# Side-chain edits in a nanobody directed at a Tissierella protein

The target is the putative Se/S carrier protein-like domain-containing protein from Tissierella.

Target sequence: MNKEVYGVATYKSTHHTIQAEGVFKEKGINFRTIPTPREITVSCGLAIIFPIDDLPKVEEIIDSNEINIDSIYKYTKNGSNNKAEKLR

Starting nanobody (VHH) sequence: QVQLVESGGGLVQAGGSLRLSCTASGYTSGITLMAWYRQAPGKERELVAAITREGTAYYADSVKGRFTISRDNTKNTVSLQMDSLKPEDTAVYYCNALTRSGSIYSYYEFWGQGTQVTVSS

Predicted structure:
Amino acid sequence: MNKEVYGVATYKSTHHTIQAEGVFKEKGINFRTIPTPREITVSCGLAIIFPIDDLPKVEEIIDSNEINIDSIYKYTKNGSNNKAEKLR
Amino acid sequence: QVQLVESGGGLVQAGGSLRLSCTASGYTSGITLMAWYRQAPGKERELVAAITREGTAYYADSVKGRFTISRDNTKNTVSLQMDSLKPEDTAVYYCNALTRSGSIYSYYEFWGQGTQVTVSS
């Protein structure tokens, strides 16, 4: 059964999202800024989607205090059923 | 498709160690990220550790410094060395693998059947 799985990083403000775009670009991580998925509650309206394979790299960036992230989700699309699993 | 088989679970006293192993078979050349999740009764499943094909690892805060994930790409095996175990680590541990599904942002996901880890005080 095909399920699409994405990494989604959320932020408390648009300012933090813009800062994170710069860092992801500098680190060579492919990303897109998207409207925050509906399944993710309380967050600013912009999030960053990234390849889930890069989760360890993103965690290293967070641990070095280079970005001010709110949460990271594993976002699964399964037909009409979407699920956001909070990872941190 | 990809099949995942876990082993190494069991009963251990607090402070003890266990090593979990997971072997992948089937379409293994496409596997990118491998991971361990766990689920305790009545709780949501949580990511414990993940490792890329290149060997870069992620750990949940609750296990950092105590657990070590490792991967052997030639044997298609991922292992979780669990040291300084606590009763709170008691759970069914599941192996997880992802293969790319056409874009860099999407993946097919595969799960093992799980192995029980019980840590007694």

All structures and effects on binding described here are computed estimates, presumably reasonable but not measured.

## CDR3 and the target strands

The first variant carries p.Glu109Tyr in CDR3 (numbering is sequential along each chain). Its predicted interface is far less stable than that of the starting design, which serves as the template until a variant improves on it. Binder Glu109 rests against target Val5 and forms a salt bridge with target Lys74, whereas the tyrosine variant cannot be placed reliably. Losing the charge pair is a likely cause, although the bulk of the ring may also matter.

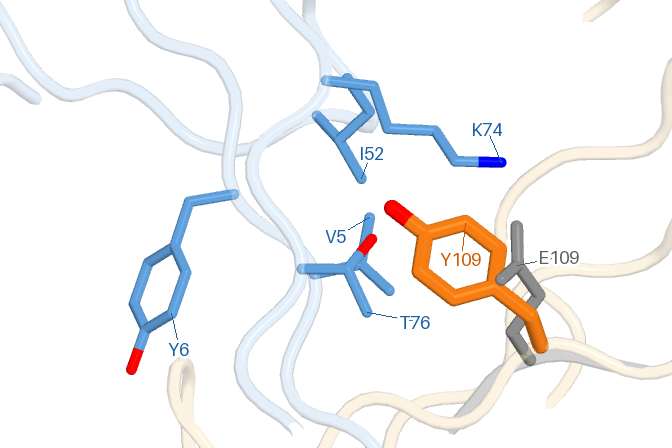
The p.Glu109Tyr variant laid onto the template's pose, with the old side chain in gray, the new one in orange and target residues, including Val5 and Lys74, in blue. In every panel, a dashed line is a polar contact in that particular model; the text counts only contacts that most of the models share.

The binder with p.Tyr105Arg is expected to underperform the template by a wide margin. Tyr105 of CDR3 lies against target Tyr6, Phe31, Arg32, Ile49, Phe50 and Pro51, and hydrogen-bonds to the backbone of that Phe31. Arginine yields no dependable pose. A flexible cation probably suits this largely nonpolar patch poorly, particularly beside the target's own Arg32.

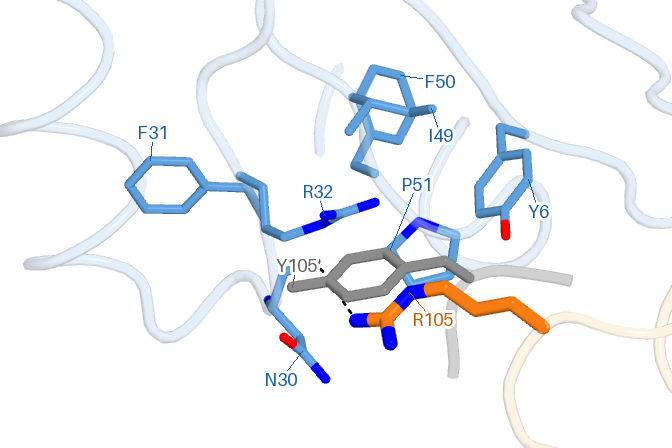
The p.Tyr105Arg edit among target Tyr6, Phe31, Arg32 and Pro51.

At the base of CDR3, p.Asn96Pro has a roughly neutral influence on modelled binding and is not retained. The asparagine only grazes target Lys74, and proline makes no lasting contact. Elsewhere, binder Tyr37 reaches target Leu87 and binder Ser101 engages target Glu4, while binder Tyr58 loses its hydrogen bond to the target's Leu87 backbone. Position 96 appears to contribute little directly.

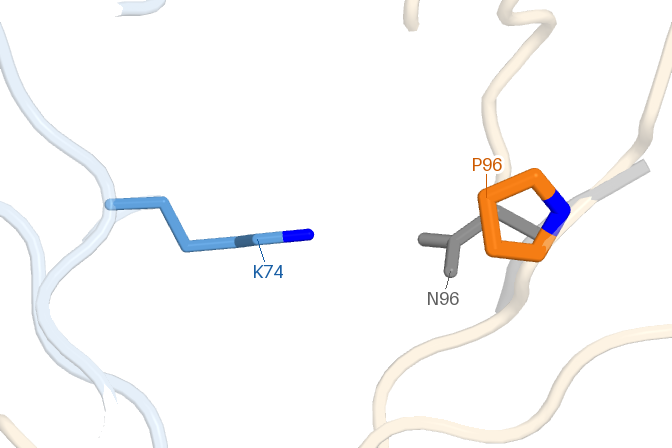
The p.Asn96Pro edit with target Lys74.

Predicted binding after p.Tyr105Thr is reduced. Threonine still touches target Tyr6 and Pro51, and its backbone forms a hydrogen bond with that of target Val5, but the tyrosine's contacts with target Phe31, Arg32, Ile49 and Phe50 disappear. The new bond apparently cannot compensate for the surface left uncovered.

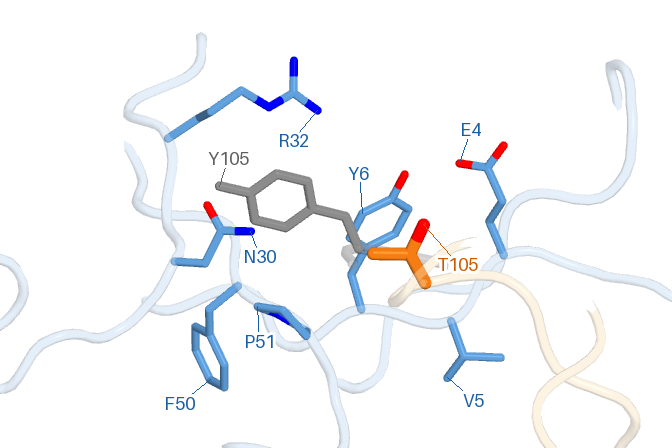
The p.Tyr105Thr edit beside target Val5, Tyr6 and Pro51.

In the p.Leu98Pro variant, computed recognition of the target is far poorer. Leu98 of CDR3 leans on target Ile52, whereas proline holds no consistent contact. A like-charge approach between binder Asp61 and target Glu59 also vanishes, without rescuing the variant. Proline removes both a hydrophobic contact and a backbone amide hydrogen, so it may also disturb the base of the loop.

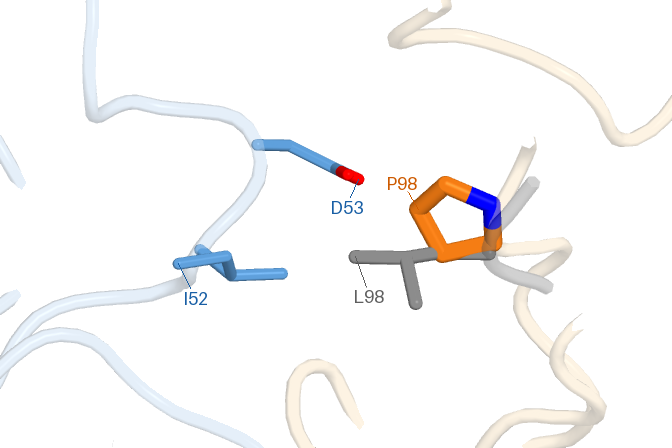
The p.Leu98Pro edit with target Ile52 and Asp53.

The modelled interface after p.Tyr105Val is less stable than the template's. Valine keeps contact with target Tyr6, Phe50 and Pro51 but gives up Phe31, Arg32 and Ile49. Binder Tyr107 gains a backbone hydrogen bond with target Val5, and binder Phe110 meets target Asn2. The decline despite these gains suggests that position 105 needs reach as well as nonpolar character.

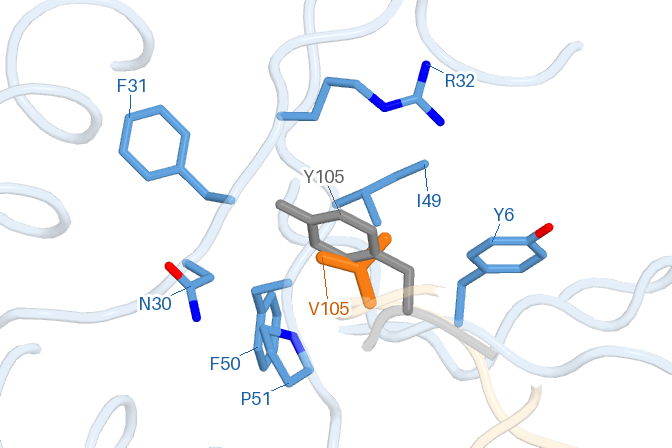
The p.Tyr105Val edit among target Tyr6, Phe31, Phe50 and Pro51.

The binder with p.Tyr105Glu is predicted to fall short of the template. Of the tyrosine's broad footprint, only a glancing touch on target Tyr6 survives, and glutamate forms no salt bridge with target Arg32. A carboxylate is costly to remove from water, which plausibly keeps it from settling on this patch.

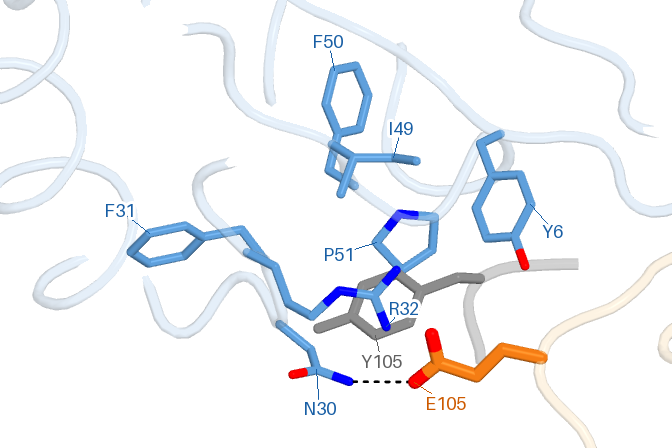
The p.Tyr105Glu edit with target Tyr6, Arg32 and Phe50.

Within CDR3, p.Leu98Arg strongly disfavors computed binding. Leucine's contact with target Ile52 has no identifiable replacement, because the arginine variant has no trustworthy pose. Together with the proline result, this suggests that position 98 needs a hydrophobic side chain on an undistorted backbone.

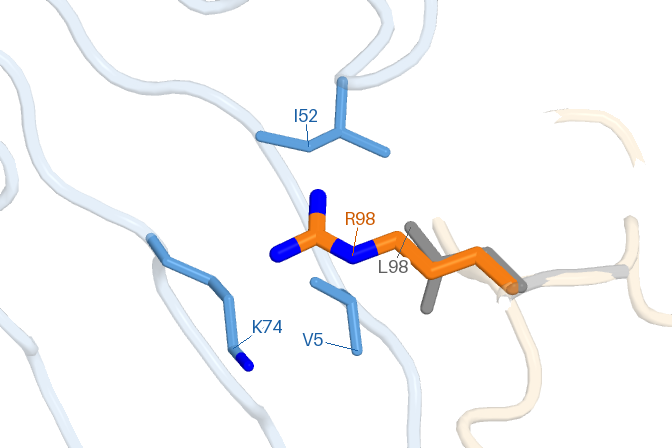
The p.Leu98Arg variant laid onto the template's pose, with target Val5, Ile52 and Lys74.

## CDR2 and the target helix

Predicted binding after p.Tyr58Arg is essentially unchanged, so the starting design remains the template. Tyr58 of CDR2 covers target Leu55, Pro56 and Glu59 and hydrogen-bonds to the target's Leu87 backbone. Arginine keeps Pro56 and Glu59 and forms a salt bridge with the latter, but it approaches the like-charged target Arg88. Target Glu59 also loses both its salt bridge to binder Lys64 and its unfavorable proximity to binder Asp61. Gains and losses seem to cancel.

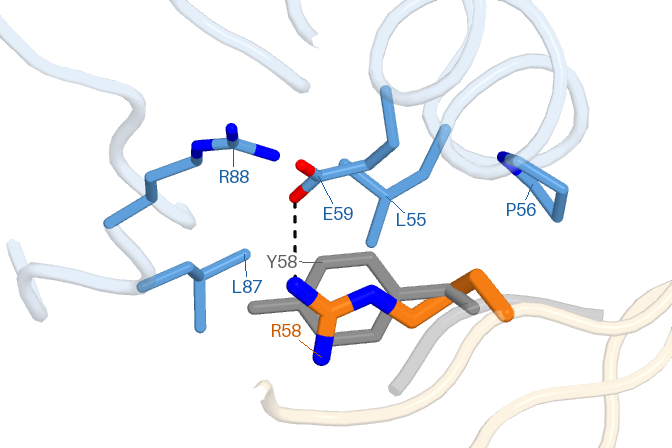
The p.Tyr58Arg edit with target Pro56, Glu59 and Arg88.

In the p.Thr56Ile variant, modelled recognition stays about the same, and the edit is not kept. Both side chains at this CDR2 position touch target Pro56, and isoleucine extends to target Lys57. The like-charge approach of binder Asp61 to target Glu59 is again absent. Extra nonpolar surface here appears to bring little benefit.

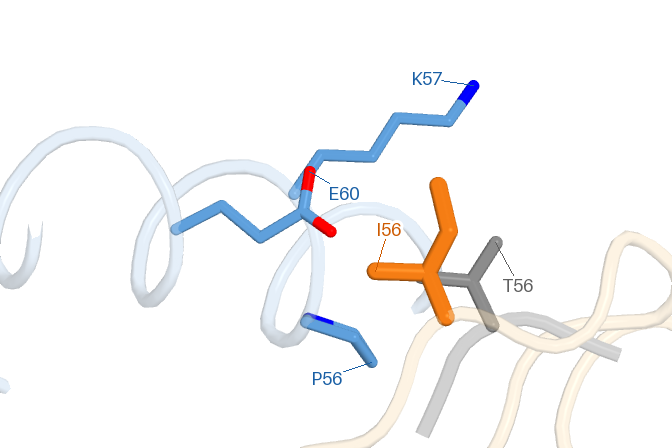
The p.Thr56Ile edit beside target Pro56, Lys57 and Glu60.

## The aromatic residues of CDR3 and CDR2

The interface after p.Tyr107Phe is predicted to be more stable, and this variant becomes the template. Tyr107 of CDR3 contacts target Val5, Pro51, Ile52 and Asp53, with a hydrogen bond to the aspartate. Phenylalanine loses that bond but stays against Pro51, Ile52 and Asp53, and its contact with Val5 becomes a hydrogen bond between backbones. Binder Ser101 and Tyr108 also gain contacts with target Glu4. Removing the hydroxyl may let the loop settle more closely along the target strand.

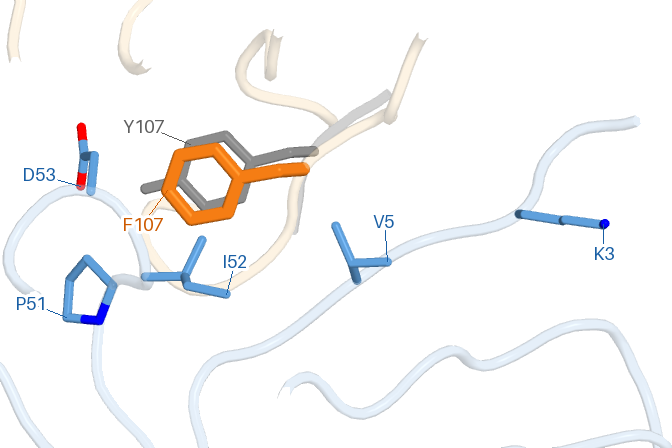
The p.Tyr107Phe edit among target Val5, Pro51, Ile52 and Asp53.

With Phe107 in place, the binder with p.Tyr58Arg is expected to underperform the template. Arginine again gives up target Leu55, pairs with target Glu59 and comes near target Arg88. The same edit is neutral in the starting design, and the local contacts do not explain the difference. An edit's effect on one template therefore need not carry over to another.

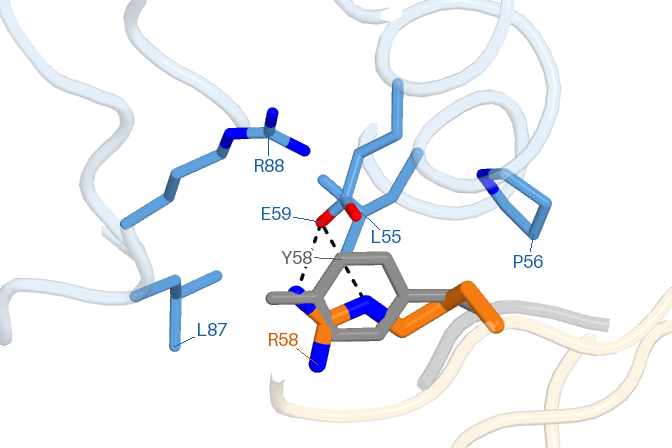
The p.Tyr58Arg edit with target Leu55, Glu59 and Arg88.

In CDR3, p.Tyr108Gly has little net influence on computed binding and is not carried forward. Tyrosine lies against target Asn2 and Glu4, while glycine merely brushes Asn2. Its neighbors rearrange: binder Ser101 moves its hydrogen bond from target Glu4 to Asn2, and binder Ile104 gains target Pro51. Binder Tyr105 exchanges its contact with target Asn30 and its bond to target Phe31 for backbone pairing with target Val5. These adjustments may offset the missing ring.

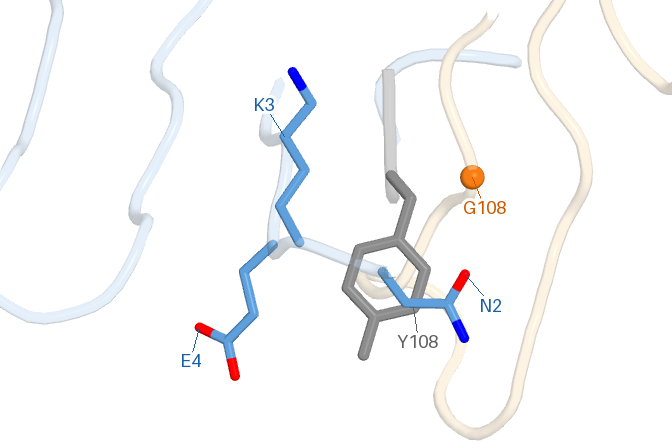
The p.Tyr108Gly edit beside target Asn2, Lys3 and Glu4.

Modelled binding after p.Phe107Gly is weaker. Glycine preserves the backbone bond to target Val5 but loses the ring's packing against target Pro51, Ile52 and Asp53. The salt bridge from binder Arg100 to Asp53 also goes, as do the contacts of binder Tyr58 with target Leu55 and binder Tyr105 with target Phe50, although binder Ser106 gains a hydrogen bond to target Glu4. The hydroxyl at position 107 is thus dispensable, but the ring seems to support the surrounding interface.

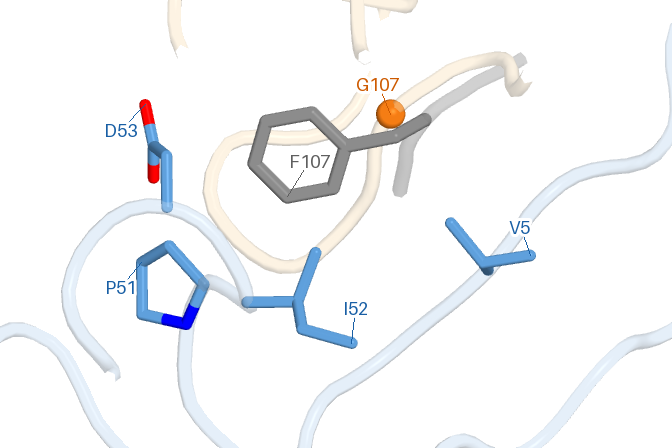
The p.Phe107Gly edit with target Val5, Pro51, Ile52 and Asp53.

## CDR1 and target Asp53

In the p.Thr32His variant, predicted recognition is poorer. In the current template, Thr32 of CDR1 simply rests against target Asp53. Histidine keeps this contact and adds a hydrogen bond, while binder Tyr105 loses target Ile49. The larger ring may be hard to accommodate, so that the added bond brings no net benefit.

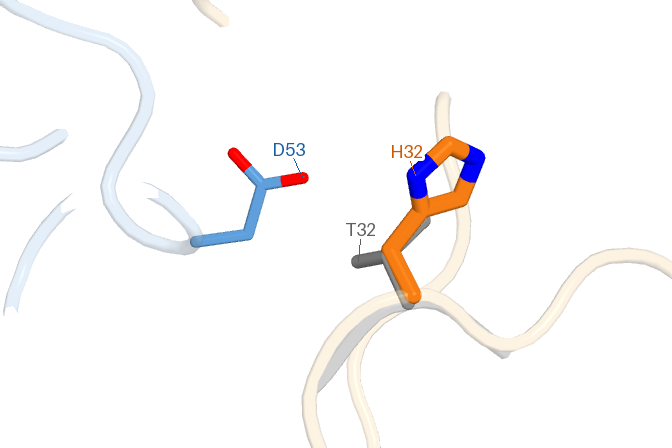
The p.Thr32His edit beside target Asp53.

The computed interface after p.Thr32Val is more stable, and the edit joins p.Tyr107Phe in the template. Valine, which has a methyl group in place of threonine's hydroxyl, still touches target Asp53, but the binder shifts its pose. Framework Tyr37 now packs against and hydrogen-bonds to target Glu85, and binder Thr52 reaches target Leu55. Binder Leu33 leaves Asp53, and framework Arg45 loses both its salt bridge to Glu85 and its like-charge approach to target Lys74. The benefit probably arises from this repositioning, since the local contact alone does not explain it.

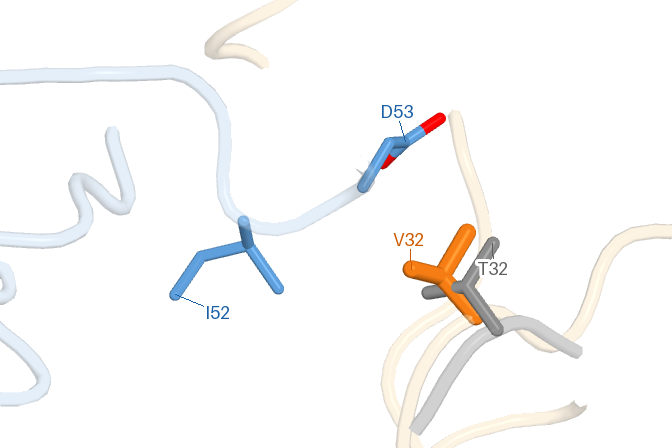
The p.Thr32Val edit beside target Asp53, with the old binder laid onto the new pose.

## The target surface from Pro51 to Glu59

Built on this template, the binder with p.Tyr105Arg is predicted to bind less well. In the shifted pose, binder Tyr105 touches target Tyr6 and Pro51 and pairs with the backbone of target Val5. Arginine keeps Tyr6 and the backbone bond but loses Pro51, and binder Ile104 loses target Asn30. Even with its smaller footprint here, tyrosine seems to fit better than a flexible, charged chain.

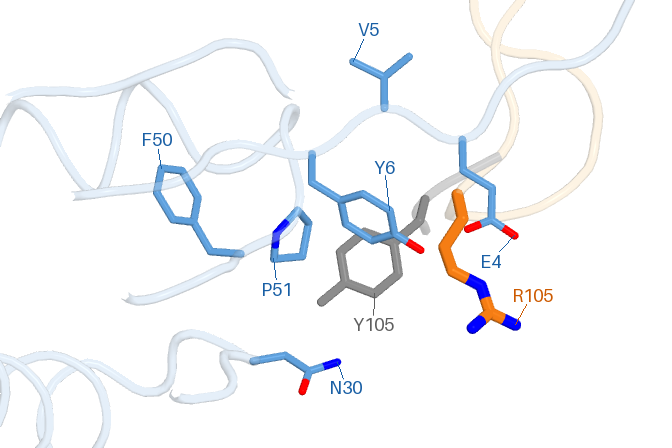
The p.Tyr105Arg edit with target Val5, Tyr6, Asn30 and Pro51.

Within CDR2, p.Thr52Lys strongly disfavors modelled binding. Threonine sits against target Leu55 and Pro56, whereas lysine keeps Pro56 and forms a salt bridge with target Asp54. The pose shifts, so that binder Tyr37 exchanges target Glu85 for Leu87, binder Glu54 leaves target Pro56, and binder Arg45 returns toward target Lys74. The new charge pair apparently comes at the cost of the template's more favorable arrangement.

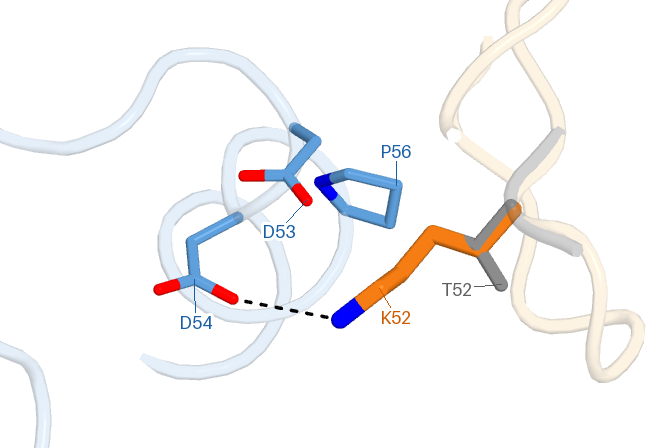
The p.Thr52Lys edit with target Asp53, Asp54 and Pro56, the old binder laid onto the new pose.

Predicted binding after p.Tyr58Lys is greatly reduced. In this template, binder Tyr58 contacts target Leu55, Glu59, Leu87 and Arg88 and hydrogen-bonds to Glu59. Lysine lies along Leu55, Pro56 and Glu59 and pairs with the glutamate, but it loses Leu87 and brings positive charge near Arg88. The pose again moves, separating binder Tyr37 from target Glu85 and binder Thr52 from target Leu55. Tyrosine plausibly links the helix to the end of the target chain better than a cation can.

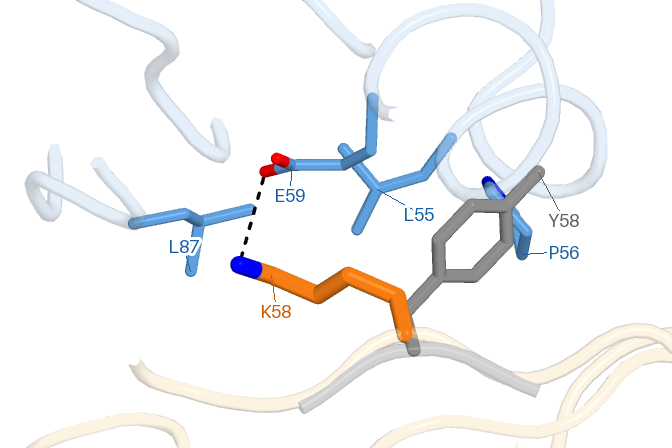
The p.Tyr58Lys edit with target Leu55, Pro56, Glu59 and Leu87, the old binder laid onto the new pose.

## The interface as a whole

The best design carries p.Thr32Val/p.Tyr107Phe. It is predicted to bind far better than the starting design, and its interface is modelled with confidence.

Final sequence: QVQLVESGGGLVQAGGSLRLSCTASGYTSGIVLMAWYRQAPGKERELVAAITREGTAYYADSVKGRFTISRDNTKNTVSLQMDSLKPEDTAVYYCNALTRSGSIYSFYEFWGQGTQVTVSS

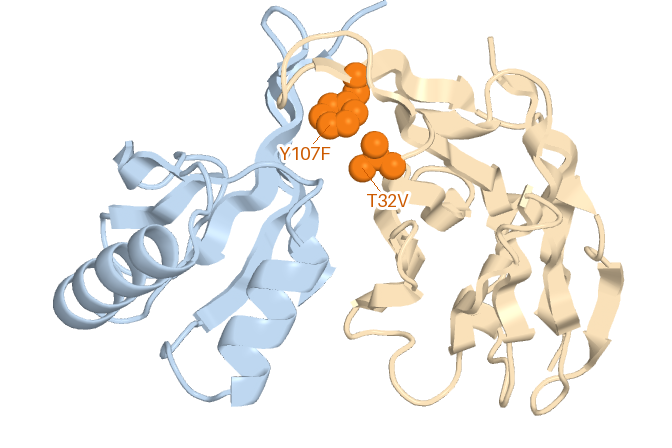
The final complex, with the target in pale blue, the binder in pale orange and the side chains of p.Thr32Val/p.Tyr107Phe as orange spheres.

The predictions favor a CDR3 that runs along the target's N-terminal strand, with the backbones of binder residues 105 and 107 bonded to target Val5 and Lys3 in the final pose. Among the side chains tried, they prefer tyrosine at 105 against target Tyr6 and Pro51, phenylalanine at 107 and leucine at 98 against target Val5, and glutamate at 109 paired with target Lys3 and Lys74.

Outside CDR3, they favor a compact valine at binder position 32 beside target Asp53, a small residue such as threonine at 52 against target Leu55 and Pro56, and tyrosine at 58 spanning the helix and target Leu87. The preferred pose also places framework Tyr37 on target Glu85, although no edit tests that residue directly. Binder positions 56, 96 and 108 each tolerate the one substitution tried.

The predictions argue against small or charged residues at binder position 105, proline or arginine at 98, histidine at 32, and loss of the ring at 107 or the glutamate at 109. They also discourage positive charges at 52 and 58, where new salt bridges to the target form without ever improving predicted binding.